# A nanobody against the helical face of thymidylate kinase

The nanobody covers a mostly helical surface of thymidylate kinase, where exposed aromatic rings lie among lysines and arginines. Its CDR2 and CDR3 loops make much of the contact, with help from CDR1 and the framework. All structures and changes in binding described here are computed, and none has been measured.

Target sequence: MNDTVNHPRYYTAYKGIEVIQLTEQLPFNRGNAVKYVARAGLKSKETEVQDLEKAAWYIQREIARIKEEAK

Starting nanobody: EVQLVESGGGLVQPGGSLRLSCAASGRTSSIFATGWFRQAPGQEREFVALISSDGKFTDYSDSAKGRFTISRDNAKNTVYLQMNSLKPEDTGVYFCAAETISSGGFDYWGQGTQVTVSS

In silico complex, binder last:
């Protein structure tokens, strides 16, 4: 559990759930993908698409890693 | 393997600036992304910034966004973290880390460089 950074307000938008509790248990790429999907549009409407694009990057990175391992 | 060496840390007053460098050597062609993390005493290591090896993707923690800029110099295999408007909360040991194509996370880490923001 990482409490050294204040839980950003966008993480408290989900009643009774802090996204960090799930994402800190995931591998880095998967955790960040979930973080950006969950936060998209909550911090700012102007950054909603950017957040979704970041989530996509982390997903595609994880897919590439898995395909490389399968070789 | 990959080796990472950080430099550029030091003591700075609030509002000041520092530029950290992360020099990579070894099998650098295997690096997909380079990141900066920091750790204050008694705290867990936290993400600060990331840049992909092709330079097309960058990401920042909320605390870094707007104040810190990550960049790379391909010719030198070096990634930089420009830190502006530094605050006492930025104090900690800053680690450079590399994510390789064959790993599920950051599997290569530097030794860290101390950044202290204090009057």
């Amino acid at each position: 559990m990482n409490d050294t950074v204040n839980h950003p307000r966008y993480y408290t938008a989900y009643k009774g759930i802090e996204v960090i509790q799930l994402t800190e248990q995931l591998p880095f790429n998967r955790g960040n993908a979930v973080k950006y999907v969950a936060r998209a549009g909550l911090k700012s409407k102007e950054t909603e698409v950017q957040d979704l694009e970041k989530a996509a990057w982390y997903i595609q990175r994880e897919i590439a890693r898995i395909k490389e391992e399968a070789k | 393997e990959v080796q990472l060496v950080e430099s550029g840390g030091g003591l700075v007053q609030p509002g000041g600036s520092l530029r950290l460098s992360c020099a990579a050597s070894g099998r650098t062609s295997s690096i997909f992304a380079t990141g900066w993390f920091r750790q204050a005493p008694g705290q867990e290591r936290e993400f600060v910034a990331l840049i992909s090896s092709d330079g097309k993707f960058t990401d920042y923690s909320d605390s870094a966004k707007g104040r810190f800029t990550i960049s790379r110099d391909n010719a030198k295999n070096t990634v930089y973290l420009q830190m502006n408007s530094l605050k006492p909360e930025d104090t900690g040991v800053y680690f450079c880390a590399a994510e390789t194509i064959s790993s599920g996370g950051f599997d290569y880490w530097g030794q860290g460089t101390q950044v202290t923001v204090s009057s």

Numbering runs sequentially along each chain and follows no antibody scheme. Each mutant is built on the running best and compared with it.

## CDR2 and the aromatic patch

D59E ranks lower than the starting design. The binder's Asp59, in CDR2, hydrogen-bonds to the target's Tyr36 and Tyr58 and forms a salt bridge with its Lys54. Glutamate keeps the charge, but the mutant has no reliable pose, which suggests that one extra methylene carries the carboxylate past its partners.

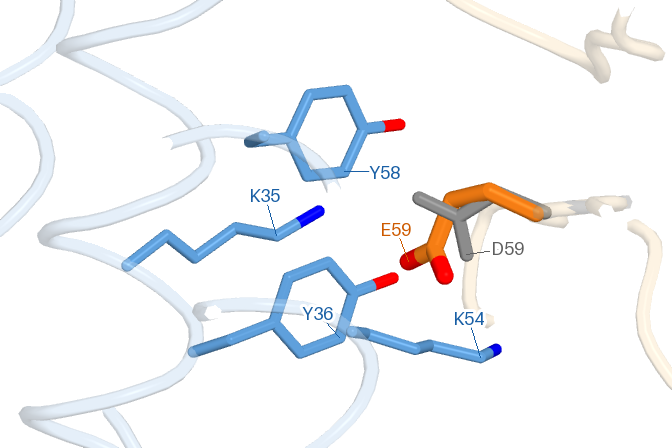
D59E laid onto the earlier pose near the target's Tyr36, Lys54 and Tyr58, with the old side chain gray, the new one orange and target residues blue. The close-ups each come from a single predicted structure, whose polar contacts are dashed; some don't hold up in repeat predictions, and the text doesn't count them.

With D59W, predicted binding is also reduced, and the placement is again uncertain. An indole could in principle stack against tyrosines, but it is much bulkier and can neither accept their hydrogen bonds as a carboxylate does nor balance the lysine's charge.

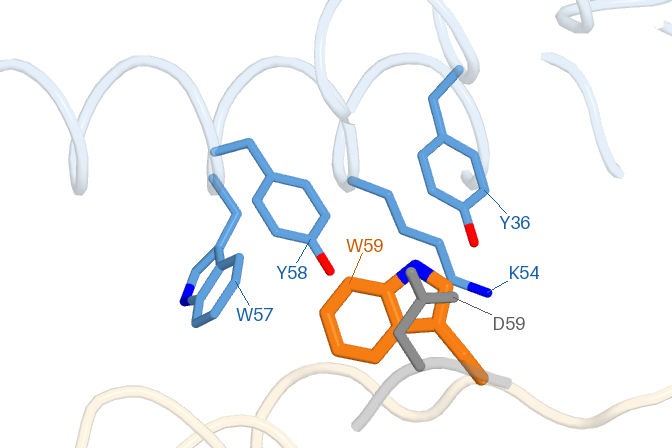
D59W with the target's Tyr36, Lys54, Trp57 and Tyr58.

F57L, nearby in CDR2, ranks lower. The binder's Phe57 lies against the target's Lys54, Trp57 and Tyr58. Leucine is still hydrophobic, yet gives no convincing complex, so the broad, flat face of the ring probably matters.

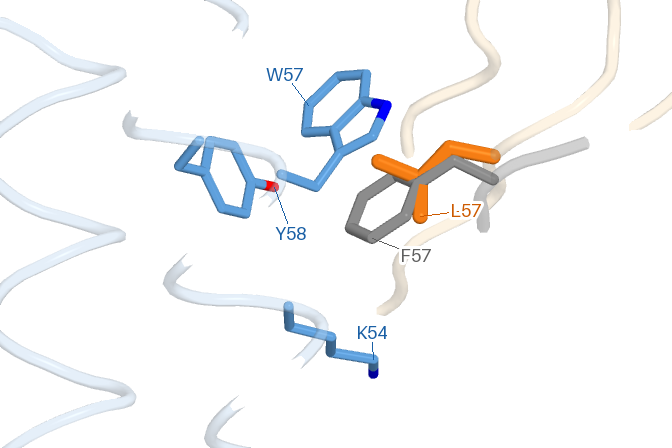
F57L with the target's Lys54, Trp57 and Tyr58.

## CDR3, CDR1 and the surface around Arg61

G104E reduces predicted binding. This CDR3 glycine only grazes the target's Pro27, Phe28 and Arg65. A glutamate might pair with that arginine, but the model cannot place the mutant with confidence. The loop may need glycine's flexibility or small size here.

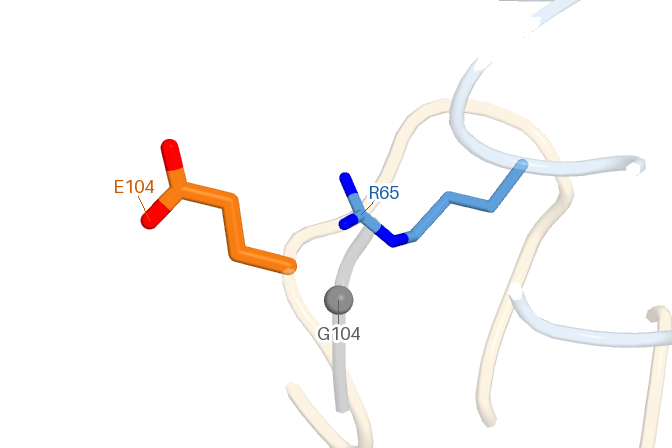
G104E laid onto the earlier pose, beside the target's Arg65.

The double mutant K56S and E99M ranks far higher and becomes the running best. Position 56, in CDR2, makes no lasting target contact as either residue. In CDR3, Glu99 has a hydrogen bond to the target's Asn29 and a salt bridge with its Arg61. Methionine gives these up, resting against both residues and also reaching the target's Phe28.

Elsewhere, the binder's Gly104 gains a backbone hydrogen bond to Asn29, its Leu50 shifts from the target's Trp57 to Tyr58, and its Asp62 loses a hydrogen bond to the target's Tyr10. Better nonpolar packing is a plausible explanation, though this mutant cannot separate the two mutations.

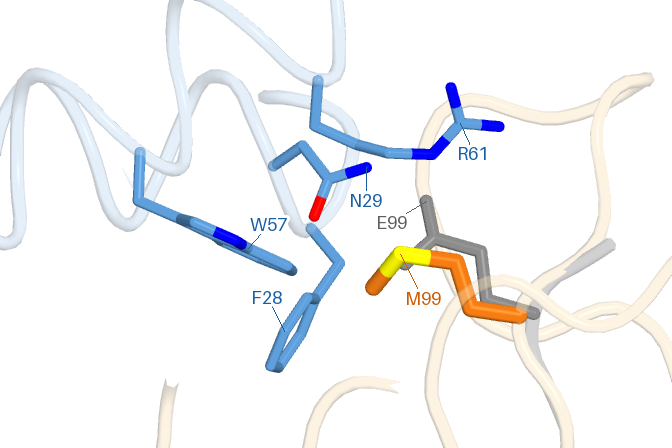
E99M with the target's Phe28, Asn29, Trp57 and Arg61.

Adding F32R in CDR1 improves predicted binding, and it too is carried forward. Both the old and new side chains lie against the target's Arg61, and the binder's Ile101 gains a backbone hydrogen bond to that residue. Guanidinium groups can stack despite their like charge, but the contacts do not clearly explain the gain.

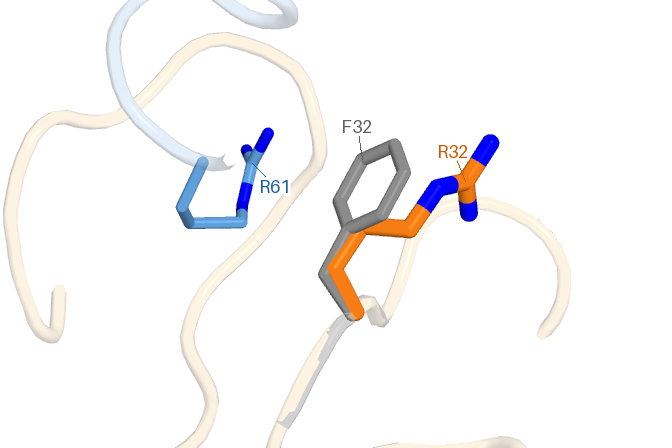
F32R beside the target's Arg61.

Together, L50R and T100V rank far lower, with no dependable pose. Leu50 in CDR2 sits against the target's Phe28 and Tyr58, where a buried charge would probably be costly. Thr100 in CDR3 bonds to the target's Arg61 through its backbone, which valine could also do. That makes L50R the likelier cause, although neither mutation is tested alone.

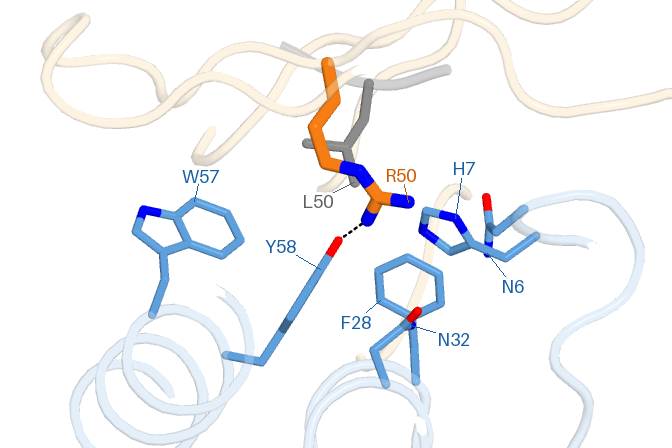
L50R with nearby target residues, including Phe28, Trp57 and Tyr58.

Predicted binding is greatly reduced by M99F, and the binder's position becomes unclear. Methionine can bend to fit among the target's Phe28, Asn29 and Arg61, whereas a rigid ring may be too wide. Hydrophobicity alone does not seem to be enough.

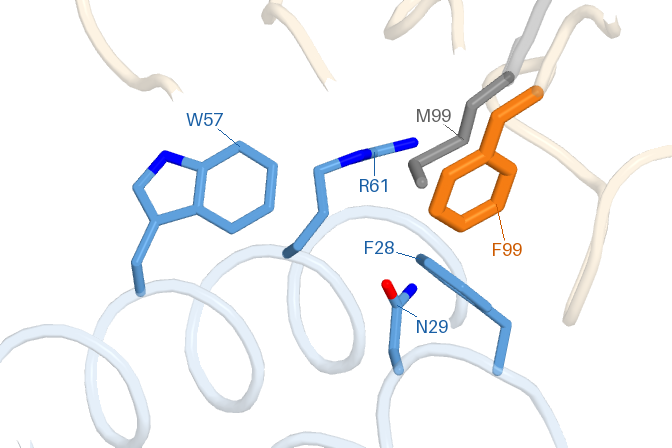
M99F with the target's Phe28, Asn29, Trp57 and Arg61.

S30R in CDR1 with S53W in CDR2 leaves predicted binding essentially unchanged, and the pair is not kept. Neither serine holds a steady contact. Arg30 just brushes the target's Glu68, while Trp53 finds no regular partner. The backbone bonds from the binder's Thr100 and Ile101 to the target's Arg61 disappear, and Leu50 regains contact with the target's Trp57. Both mutated positions appear peripheral.

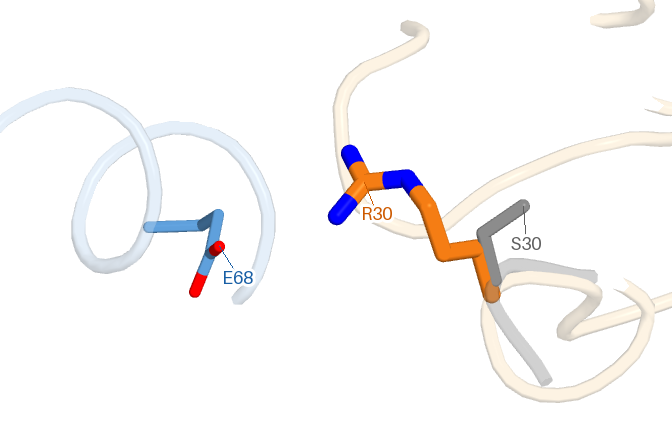
S30R near the target's Glu68.

The CDR3 pair I101W and S103D ranks far lower. In the running best, Ile101 rests on the target's Glu68 and bonds through its backbone to Arg61, while Ser103 lightly touches the target's Asn29, Arg61, Glu62 and Arg65. The mutant settles into no trustworthy arrangement. Tryptophan's bulk or an acid near Glu62 could be responsible, and the two effects cannot be told apart.

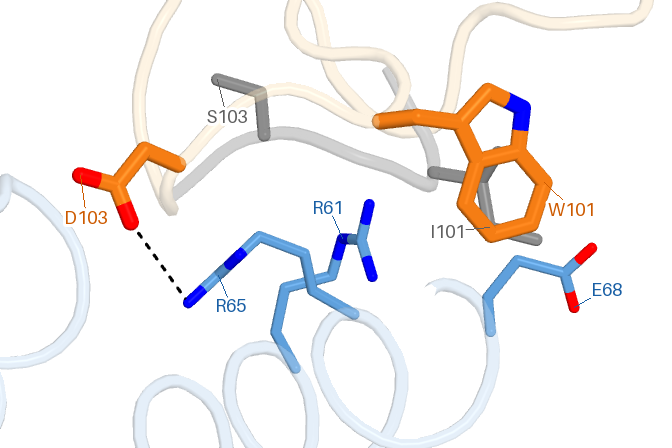
I101W and S103D with the target's Arg61, Arg65 and Glu68.

M99E, which restores the original glutamate, sharply reduces predicted binding and leaves the pose in doubt. Since Ser56 stays in place, this supports methionine as a major source of the earlier gain, although the background now includes Arg32. Packing against the target's Phe28 seems worth more here than a possible salt bridge with its Arg61.

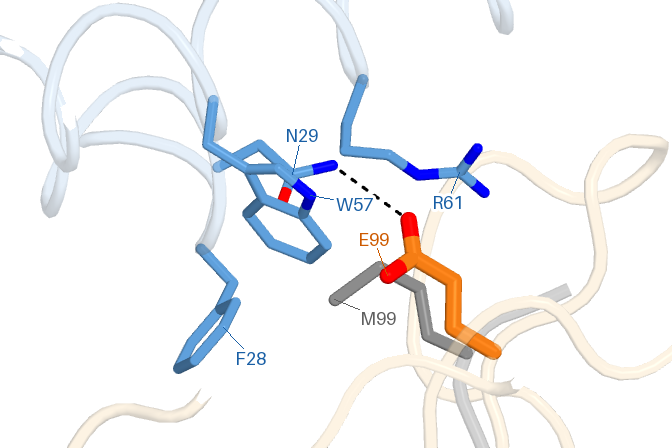
M99E with the target's Phe28, Asn29, Trp57 and Arg61.

## The short side chains and the CDR3 backbone

D59Q ranks far lower, without a credible bound model. Glutamine can form hydrogen bonds, but it is longer than aspartate and has no charge to offer the target's Lys54. Taken with glutamate and tryptophan, it suggests that the site between the target's Tyr36 and Tyr58 suits a short acid.

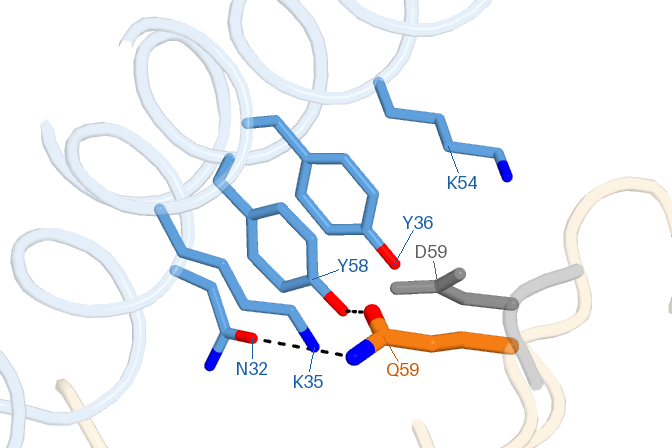
D59Q with nearby target residues, including Tyr36, Lys54 and Tyr58.

Combining S52K with G105H greatly reduces predicted binding. Ser52 in CDR2 lies against the target's Trp57, and Gly105 in CDR3 skims its Phe28 and Asn29. No well-defined complex emerges. Either larger side chain could crowd the interface, so the loss cannot be assigned to one.

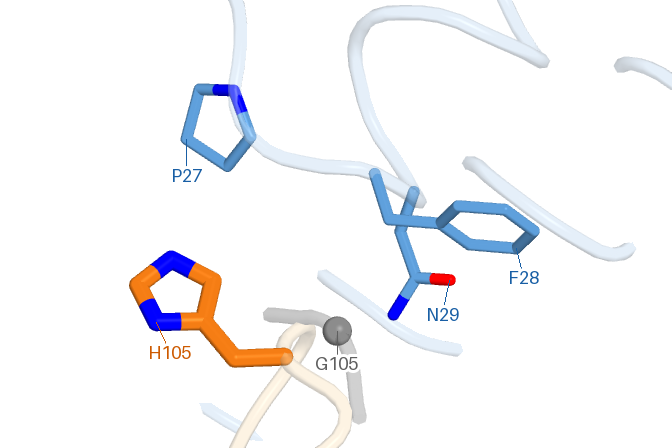
G105H laid onto the earlier pose, with the target's Pro27, Phe28 and Asn29.

I101T ranks about level and is not carried forward. Threonine keeps the backbone hydrogen bond to the target's Arg61 but loses the packing on Glu68, and the binder's Thr100 drops its own bond to Arg61. Those lost contacts appear dispensable, with a smaller β-branched residue serving about as well.

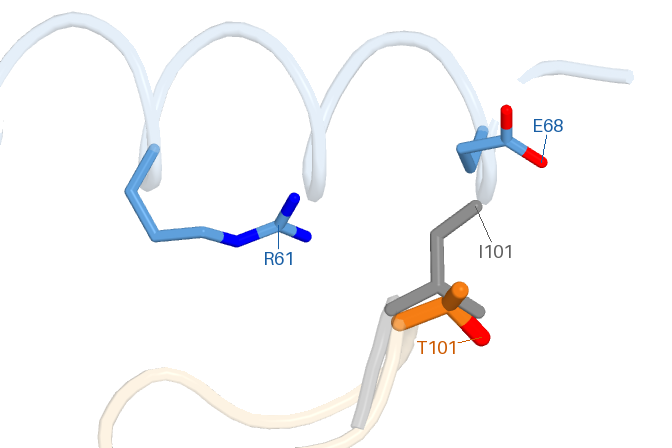
I101T with the target's Arg61 and Glu68.

With M99G, predicted binding is reduced. Glycine loses the packing on the target's Phe28 and Asn29 and scarcely reaches Arg61. The binder's Arg32 and Thr100 also lose contact with Arg61, and new contacts from its Ile101 and Ser103 do not make up for it. The penalty is milder than with phenylalanine or glutamate, perhaps because a gap is easier to accommodate than a wide ring or a partly buried charge.

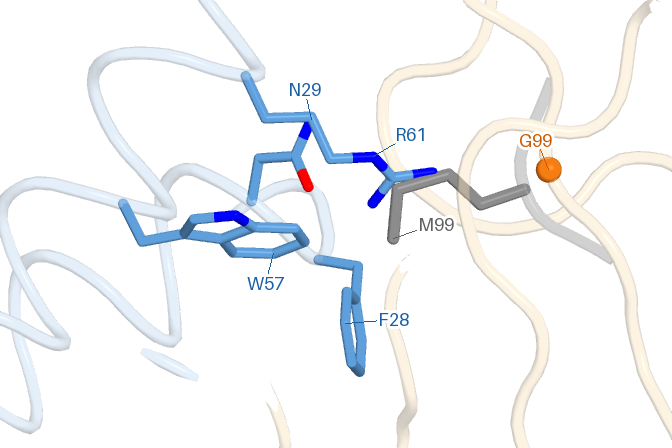
M99G with the target's Phe28, Asn29, Trp57 and Arg61.

S52R on its own ranks far lower, and its docking is uncertain. Arginine often stacks well on tryptophan, but serine already touches the target's Trp57, so there is probably little room. The earlier lysine mutant is consistent with that reading.

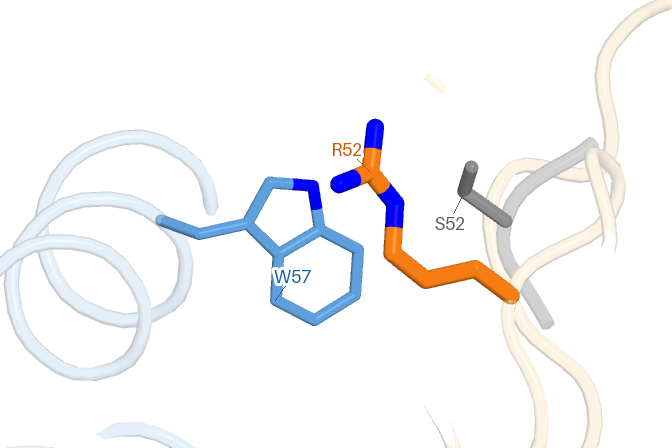
S52R beside the target's Trp57.

## The interface as a whole

The best design carries F32R, K56S and E99M. It ranks far higher than the starting nanobody, though its predicted interface is only moderately confident.

Final nanobody: EVQLVESGGGLVQPGGSLRLSCAASGRTSSIRATGWFRQAPGQEREFVALISSDGSFTDYSDSAKGRFTISRDNAKNTVYLQMNSLKPEDTGVYFCAAMTISSGGFDYWGQGTQVTVSS

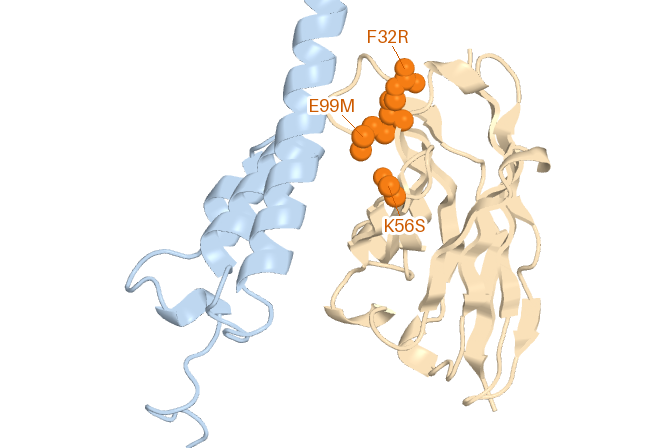
The final complex, with the target pale blue, the binder pale orange and side chains that differ from the start as orange spheres.

The predictions favor a close fit to this target's aromatic surface. In the binder's CDR2, that means aspartate at 59 for the target's Tyr36, Tyr58 and Lys54, an aromatic ring at 57, a small residue at 52 and probably a nonpolar one at 50. In CDR3, they favor flexible, nonpolar methionine at 99, against the target's Phe28, Asn29 and Arg61, and glycine at 104. Arginine is preferred to phenylalanine at 32 in CDR1, while 101 accepts threonine and positions 30 and 53 seem tolerant.

The changes to avoid are a longer side chain at 59, a long basic one at 52, and a ring, an acid or a gap at 99. Although the target surface is rich in positive charge, none of the mutants that add an acid improves predicted binding.